We start with a nanobody modelled against the energy transducer TonB from Pseudoalteromonas xiamenensis.

Our target: MKTTLLIAPILLTMTACNTINSKKVALDYIDLSKQEQQNQLEQYWTLKKNIPPVYPVSAAANGKSGCVDVVFGINPEGKMEGYSIRSSYPKGVFDDAAVIAVSKWRWDPTQDNVAKKPVLTSVRLDFMLLKDANDAQFLANCPMAHS

Our starting binder: EVQLVESGGGLVQPGGSLRLSCAASGRTLSNYSMAWFRQAPGQEREFVAGINWDGRIRLYADSVRGRFTNSRDNSKNTLYLQMNSLRAEDTAVYYCAAGWGDDSWNFPSESYYDYWGQGTLVTVSS

In silico complex, binder last:
Amino acid sequence: MKTTLLIAPILLTMTACNTINSKKVALDYIDLSKQEQQNQLEQYWTLKKNIPPVYPVSAAANGKSGCVDVVFGINPEGKMEGYSIRSSYPKGVFDDAAVIAVSKWRWDPTQDNVAKKPVLTSVRLDFMLLKDANDAQFLANCPMAHS
Amino acid sequence: EVQLVESGGGLVQPGGSLRLSCAASGRTLSNYSMAWFRQAPGQEREFVAGINWDGRIRLYADSVRGRFTNSRDNSKNTLYLQMNSLRAEDTAVYYCAAGWGDDSWNFPSESYYDYWGQGTLVTVSS
């Protein structure tokens, strides 16, 4: 009769149970992620810490410009909670730089948001070399966000 | 084959309440995110409320915040929308939708959802 290891169950229970059981509560986010809703974000949250994105070295070296439209949650702690890339150009080139930047942003609740209501919002980050400011292909894929 | 059937629509006065239900049949939807959309006459269909598969994340359109509550009962395979403080602009056909997975921030996108109900009419009129 062969002896079987007794250790396999230990790894299953350690991390997930502890984290999930403590203080996880359903959160009701307000969807402000449409571009026309940008003014409404300022009724709930004010950007306290704005760290600009780092231009990717390979993109700069290869003369690439683009943009990323990041959808993300602002949780009750004023921090990014999750994200999705709604669009990006060129695909995949600037995504990580945009998300890393937004992940470092911090937000304060406004006077009208004492309850710290979490929101879903979006930002368009442009990565533009000066030579591309009037380039037709750049403007077609990264149109001006306002109006 | 999955079918979503909305019920609970009707005529109500401004300030009133209604509770919509969306019963799913054909398959358990416990791994699906679910949402309510609405379409008023002559307008584009718009997102109202979403809830992820385990109910821990709920997303509401700003126009309904604090008035509508989305919930789900996975044991009954049913999605609910409690609508309070109804206004004339809430008049619309309300649709239930279900989409696979737990990518929480795709809720407002109609293309995320694989299954749609036929809709239930809510009329808010004095």

Nothing here is measured in a lab: structures and outcomes alike are computed. Numbering runs sequentially along each chain, not by an antibody scheme.

The binder's CDR2 and adjoining framework lie along a TonB strand, making backbone hydrogen bonds to target Leu27, Tyr29 and Asp31. Binder Arg58 forms a salt bridge with target Asp28, while CDR3 reaches toward target Tyr83 and Leu120. Each mutant is built on the best design so far, which we call the parent.

## Mutant 1

We change tryptophan 105 to tyrosine in CDR3. The tryptophan rests against TonB's Tyr29, Gly82, Tyr83 and Leu120 and hydrogen-bonds to its Glu81 backbone. With tyrosine introduced, predicted affinity falls sharply. No reliable pose emerges; perhaps the smaller ring cannot span this patch.

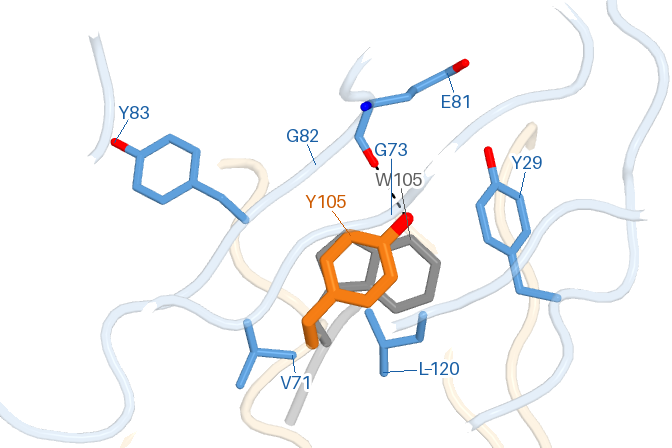
Tryptophan 105 (gray) to tyrosine (orange), with target residues including Tyr29, Tyr83 and Leu120 in blue. Only one of the repeated predictions is pictured each time, with dashes for its possible hydrogen bonds; only those that persist from model to model count as bonds in the text.

## Mutant 2

In CDR2, we change leucine 59 to tryptophan. The leucine touches TonB's Tyr29, Asp31 and Leu120. The predicted outcome for engagement is a large loss. The binder cannot be placed confidently, possibly because tryptophan fits poorly there.

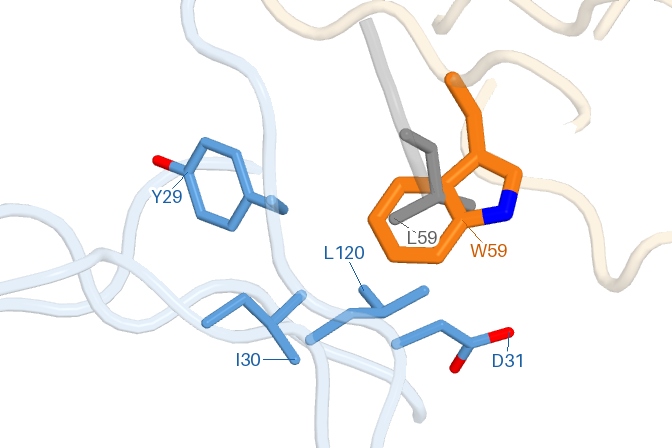
Leucine 59 to tryptophan, beside target Tyr29, Asp31 and Leu120.

## Mutant 3

Next is proline 108 to arginine in CDR3, where proline only grazes TonB's Asp31. Benchmarked against the parent, this mutant ranks higher for predicted binding, and we carry it forward.

Arginine forms a salt bridge with target Asp31, hydrogen-bonds to Ser33 and leans on Leu120, so reach and charge probably both help. Elsewhere, binder Arg56 pairs with target Glu81, and binder Asp103 bonds to target Tyr83, though framework Tyr60 loses its backbone bonds.

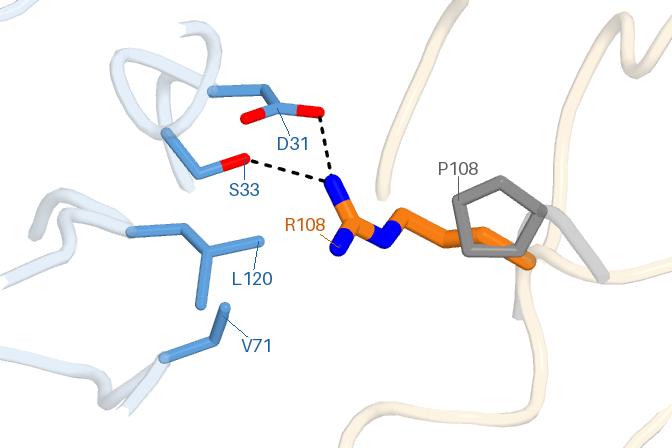
Proline 108 to arginine near target Asp31, Ser33 and Leu120, with the old binder overlaid on the new pose.

## Mutant 4

We combine isoleucine 57 to serine, in CDR2, with arginine 108 to tyrosine. The isoleucine touches TonB's Tyr29; the arginine holds its Asp31 and Ser33. With both introduced, computed affinity drops steeply. Serine still meets Tyr29, but tyrosine keeps only target Leu120. The missing salt bridge may matter, though we cannot separate the replacements.

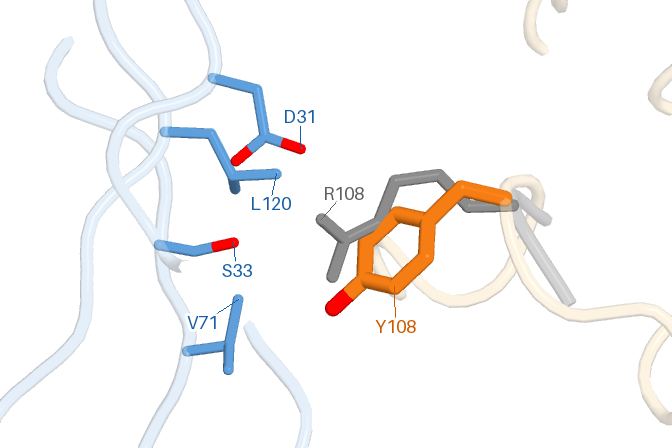
Arginine 108 to tyrosine, beside target Asp31, Ser33 and Leu120.

## Mutant 5

Now take isoleucine 57 to phenylalanine with arginine 58 to lysine. These CDR2 neighbours contact TonB's Tyr29 and Asp28, respectively. The modelled result is a heavy loss of engagement. Lysine preserves the charge, but without a trustworthy pose we cannot say which replacement hurts.

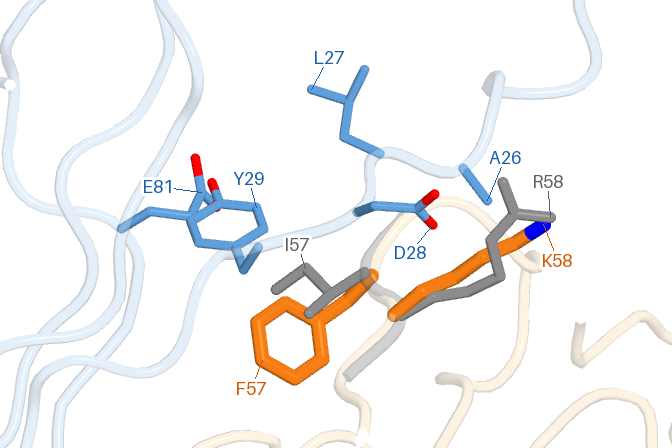
Isoleucine 57 to phenylalanine and arginine 58 to lysine, overlaid on the parent's pose near target Asp28 and Tyr29.

## Mutant 6

We change leucine 59 to phenylalanine and arginine 108 to phenylalanine. The leucine sits on TonB's Tyr29; the arginine pairs with its Asp31. Against the parent, this mutant ranks far lower for predicted binding. Its placement is uncertain; altered shape or lost charge could be responsible.

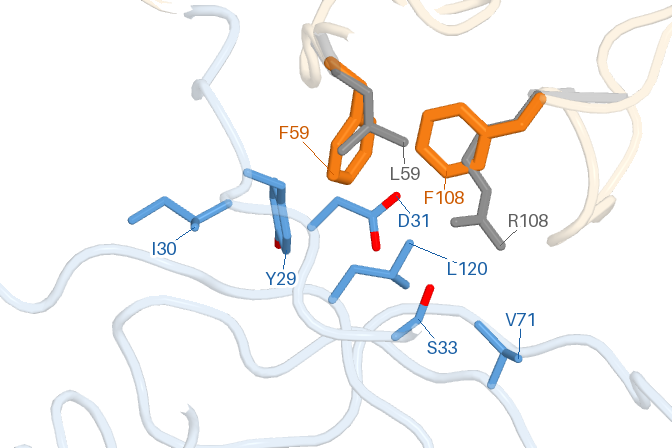
Leucine 59 and arginine 108 to phenylalanine, overlaid on the parent's pose near target Tyr29 and Asp31.

## Mutant 7

We revisit tryptophan 105 to tyrosine, now with binder Arg108 present. The tryptophan retains its original contacts and also reaches TonB's Gly73 and Ser84. With tyrosine in place, expected affinity plunges. No dependable pose results, suggesting that this arrangement relies on the larger ring.

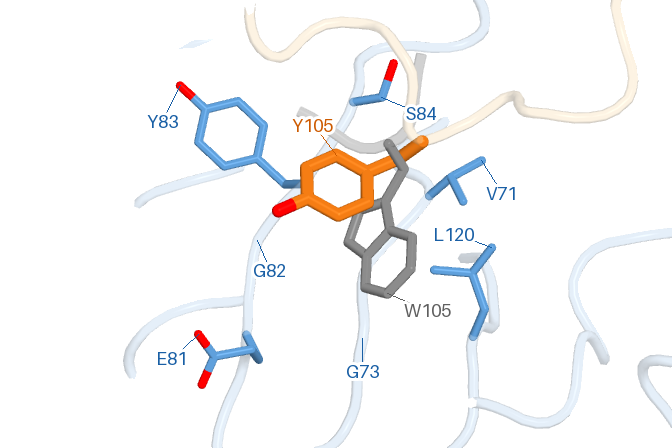
Tryptophan 105 to tyrosine, beside target Gly73, Glu81, Tyr83 and Ser84.

## Mutant 8

Next door, we change asparagine 106 to proline. The asparagine hydrogen-bonds to TonB's Ser84 through both backbone and side chain. The predicted effect on engagement is a large loss, with no convincing pose. Proline cannot donate hydrogen bonds and restricts the backbone, which may distort CDR3.

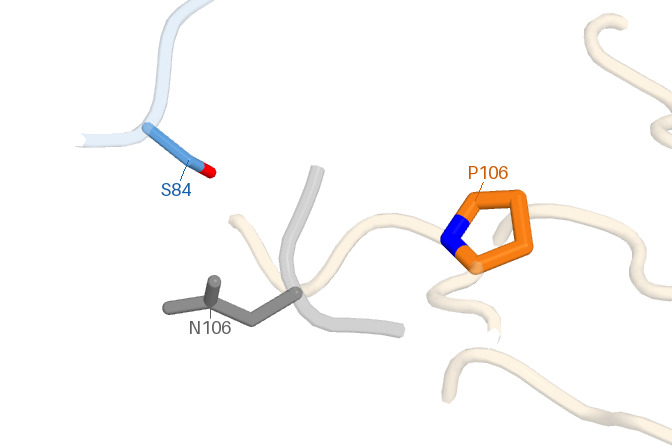
Asparagine 106 to proline, overlaid on the parent's pose near target Ser84.

## Mutant 9

Consider leucine 59 to isoleucine, at the contact with TonB's Tyr29. Beside the parent, this mutant ranks far lower for computed binding. Isoleucine touches target Tyr29, Asp31 and Leu120, yet the binder shifts, and CDR3 loses hydrogen bonds to target Glu81 and Tyr83. Leucine's particular shape seems to matter, beyond being hydrophobic.

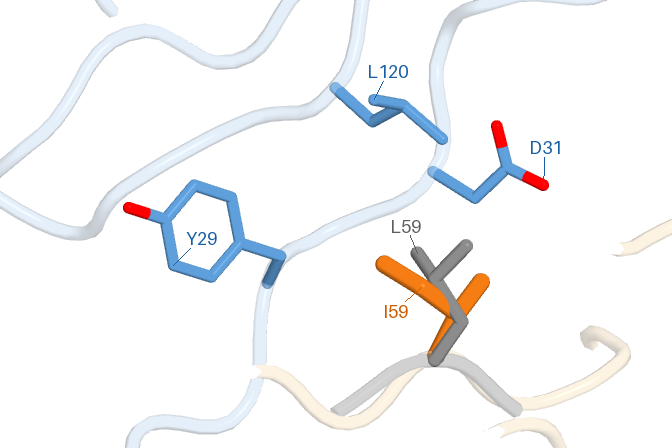
Leucine 59 to isoleucine, beside target Tyr29, Asp31 and Leu120.

## Mutant 10

We change arginine 58 to methionine. The arginine bonds to TonB's strand backbone, touches its Ala26 and pairs with its Asp28. With methionine introduced, predicted affinity falls a long way. The backbone bonds and Ala26 contact survive, but the Asp28 interactions vanish. Backbone pairing alone is apparently not enough.

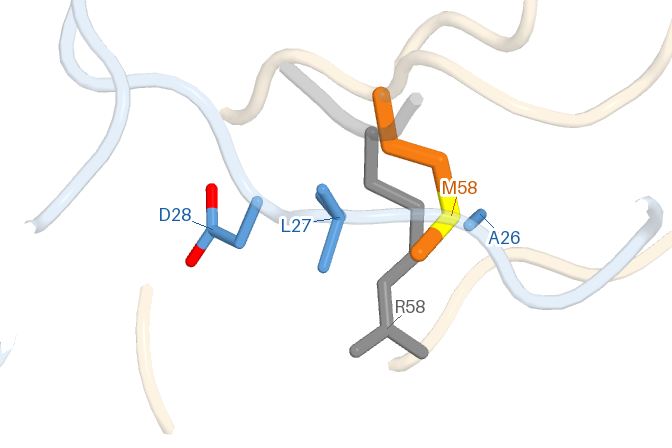
Arginine 58 to methionine, beside target Ala26, Leu27 and Asp28.

## Mutant 11

Here leucine 59 to threonine accompanies aspartate 103 to asparagine in CDR3. The leucine meets TonB's Tyr29; the aspartate bonds backbone to backbone with its Tyr83. The computed outcome is a major loss of engagement, leaving the pose unresolved. Threonine branches near the backbone as isoleucine does, making it a suspect, but either replacement could contribute.

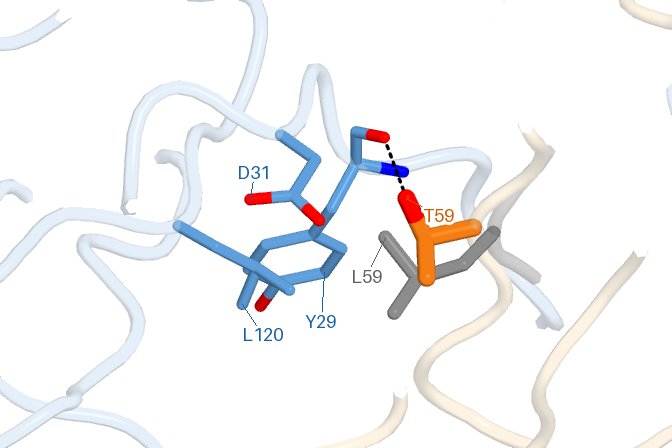
Leucine 59 to threonine, beside target Tyr29, Asp31 and Leu120.

## Mutant 12

We pair glycine 55 to valine with arginine 58 to tyrosine. The CDR2 glycine brushes TonB's Lys24 through Ala26; the arginine holds its Asp28. Compared with the parent, the mutant ranks much lower for predicted binding. Valine skims target Ala26, and tyrosine keeps the backbone bonds, but the pose moves. Losing the salt bridge plausibly contributes.

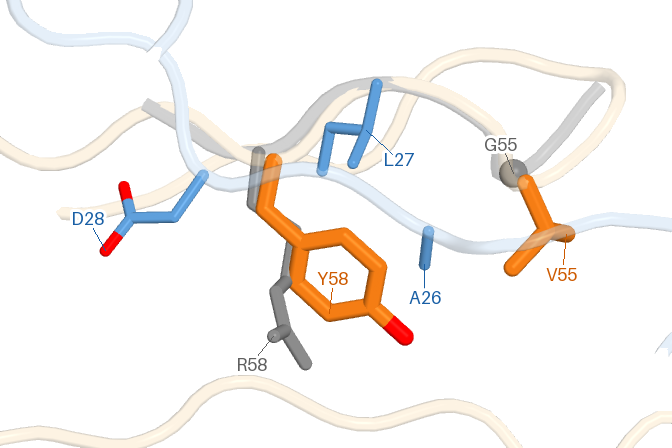
Glycine 55 to valine and arginine 58 to tyrosine, beside target Ala26, Leu27 and Asp28.

## Mutant 13

Now we change aspartate 103 to leucine and asparagine 106 to aspartate. The old residues hydrogen-bond to TonB's Tyr83 and Ser84, respectively. With these introduced, predicted affinity rises, giving us a new parent.

Leucine nestles against target Val71, Phe72, Gly82, Tyr83 and Leu120, while aspartate forms a salt bridge with target Lys34. The pose shifts: binder Trp105 leaves its patch for target Arg86, and binder Ile57 and Phe107 reach target Leu120. Covering hydrophobic surface and pairing charges could both help; neither is tested alone.

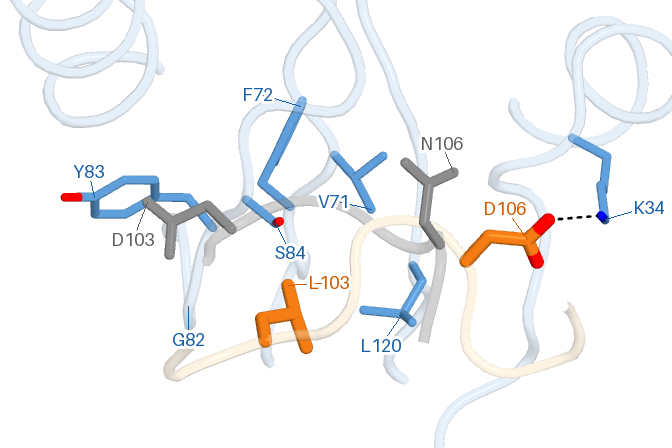
Aspartate 103 to leucine and asparagine 106 to aspartate near target Lys34, Val71 and Tyr83, with the old binder overlaid on the new pose.

## Mutant 14

We try isoleucine 57 to valine with arginine 58 to aspartate. The isoleucine now touches TonB's Tyr29, Glu81 and Leu120; the arginine still pairs with its Asp28. The predicted consequence is a severe loss of engagement. No credible pose appears. Aspartate may repel Asp28, and valine may also weaken packing.

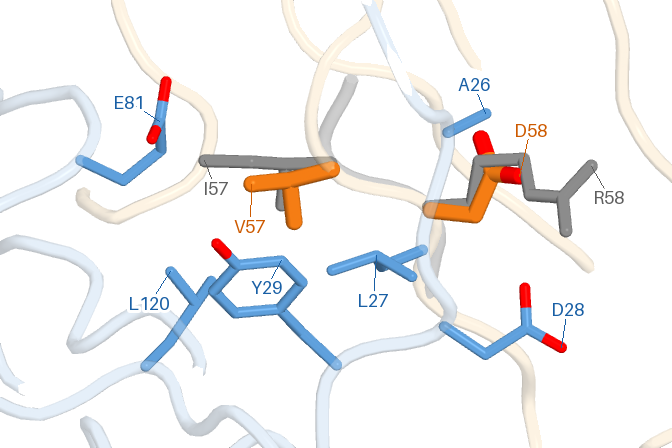
Isoleucine 57 to valine and arginine 58 to aspartate, overlaid on the parent's pose near target Asp28, Tyr29 and Glu81.

## Mutant 15

In CDR3, we change aspartate 102 to threonine. The aspartate makes only glancing contact with TonB's Tyr83. Set against the parent, this mutant ranks far lower for modelled binding. Threonine finds no stable partner, the pose shifts, and binder Leu103 loses target Val71 and Phe72. Direct contacts don't explain this; loop shape might.

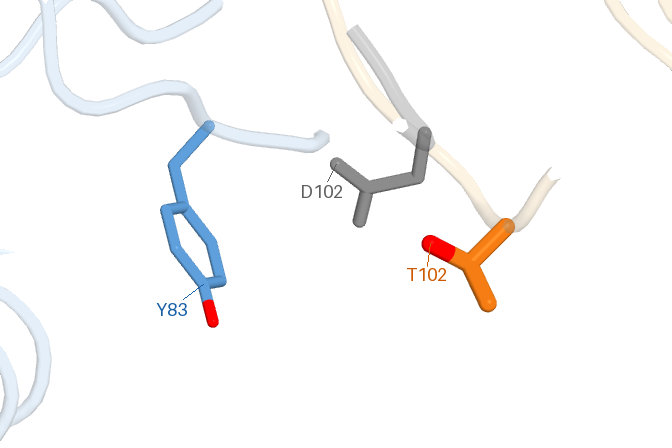
Aspartate 102 to threonine, beside target Tyr83.

## Mutant 16

We return to tryptophan 105 to tyrosine, with the tryptophan now lying against TonB's Arg86. With tyrosine introduced, predicted affinity rises, and we keep it.

Tyrosine retains Arg86 and adds target Val71, although binder Leu103 gives up target Val71 and Phe72. Notice that this same replacement loses heavily in earlier parents. The likely difference is its surroundings: with Leu103 covering much of tryptophan's former patch, position 105 occupies a site that suits a smaller ring.

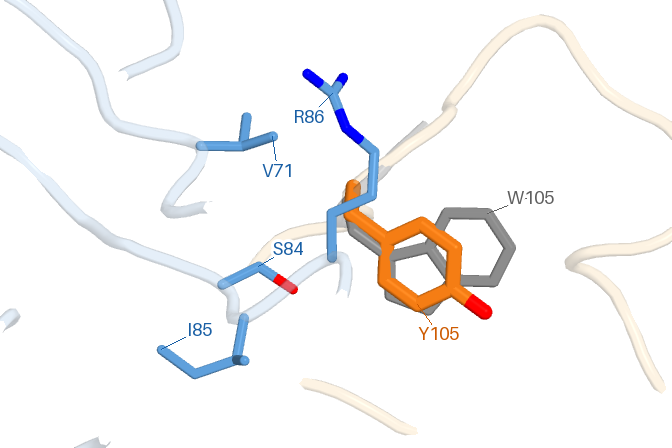
Tryptophan 105 to tyrosine, beside target Val71, Ser84 and Arg86.

## What TonB wants

Our best design carries Leu103, Tyr105, Asp106 and Arg108. It ranks far above the start for predicted binding, with a confidently modelled interface.

Its sequence: EVQLVESGGGLVQPGGSLRLSCAASGRTLSNYSMAWFRQAPGQEREFVAGINWDGRIRLYADSVRGRFTNSRDNSKNTLYLQMNSLRAEDTAVYYCAAGWGDLSYDFRSESYYDYWGQGTLVTVSS

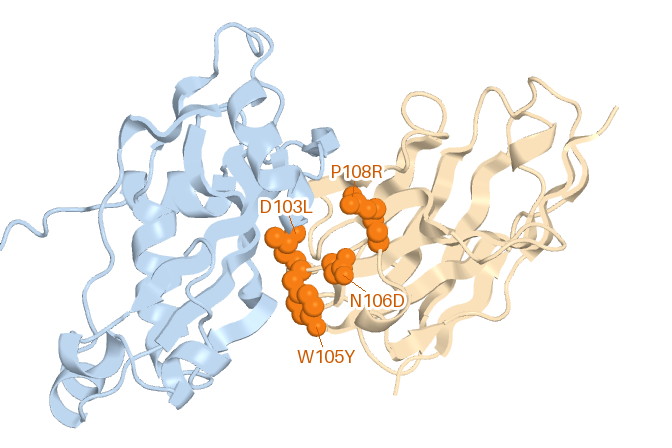
The final complex, with TonB pale blue, the binder pale orange and side chains that differ from the start as orange spheres.

The predictions favor a CDR2 whose backbone pairs with TonB's Leu27 and Tyr29, with binder Ile57 and Leu59 packed against that tyrosine. They also favor arginines facing acidic residues: binder Arg56, Arg58 and Arg108 meet target Glu81, Asp28 and Asp31, respectively.

In CDR3, they favor hydrophobic Leu103 against target Tyr83 and Leu120, together with binder Asp106, whose own contribution is uncertain because its salt bridge is not evident in the final model. The preferred aromatic at binder position 105 depends on the pose: tryptophan beside target Tyr29 and Tyr83, tyrosine beside target Val71 and Arg86.

On these predictions, avoid replacing the binder's Arg58 or Leu59, trading Arg108 for an aromatic, or putting proline at 106, remembering that some of this evidence comes from paired replacements. And be careful with binder Asp102, which hardly meets TonB yet appears to support the interface.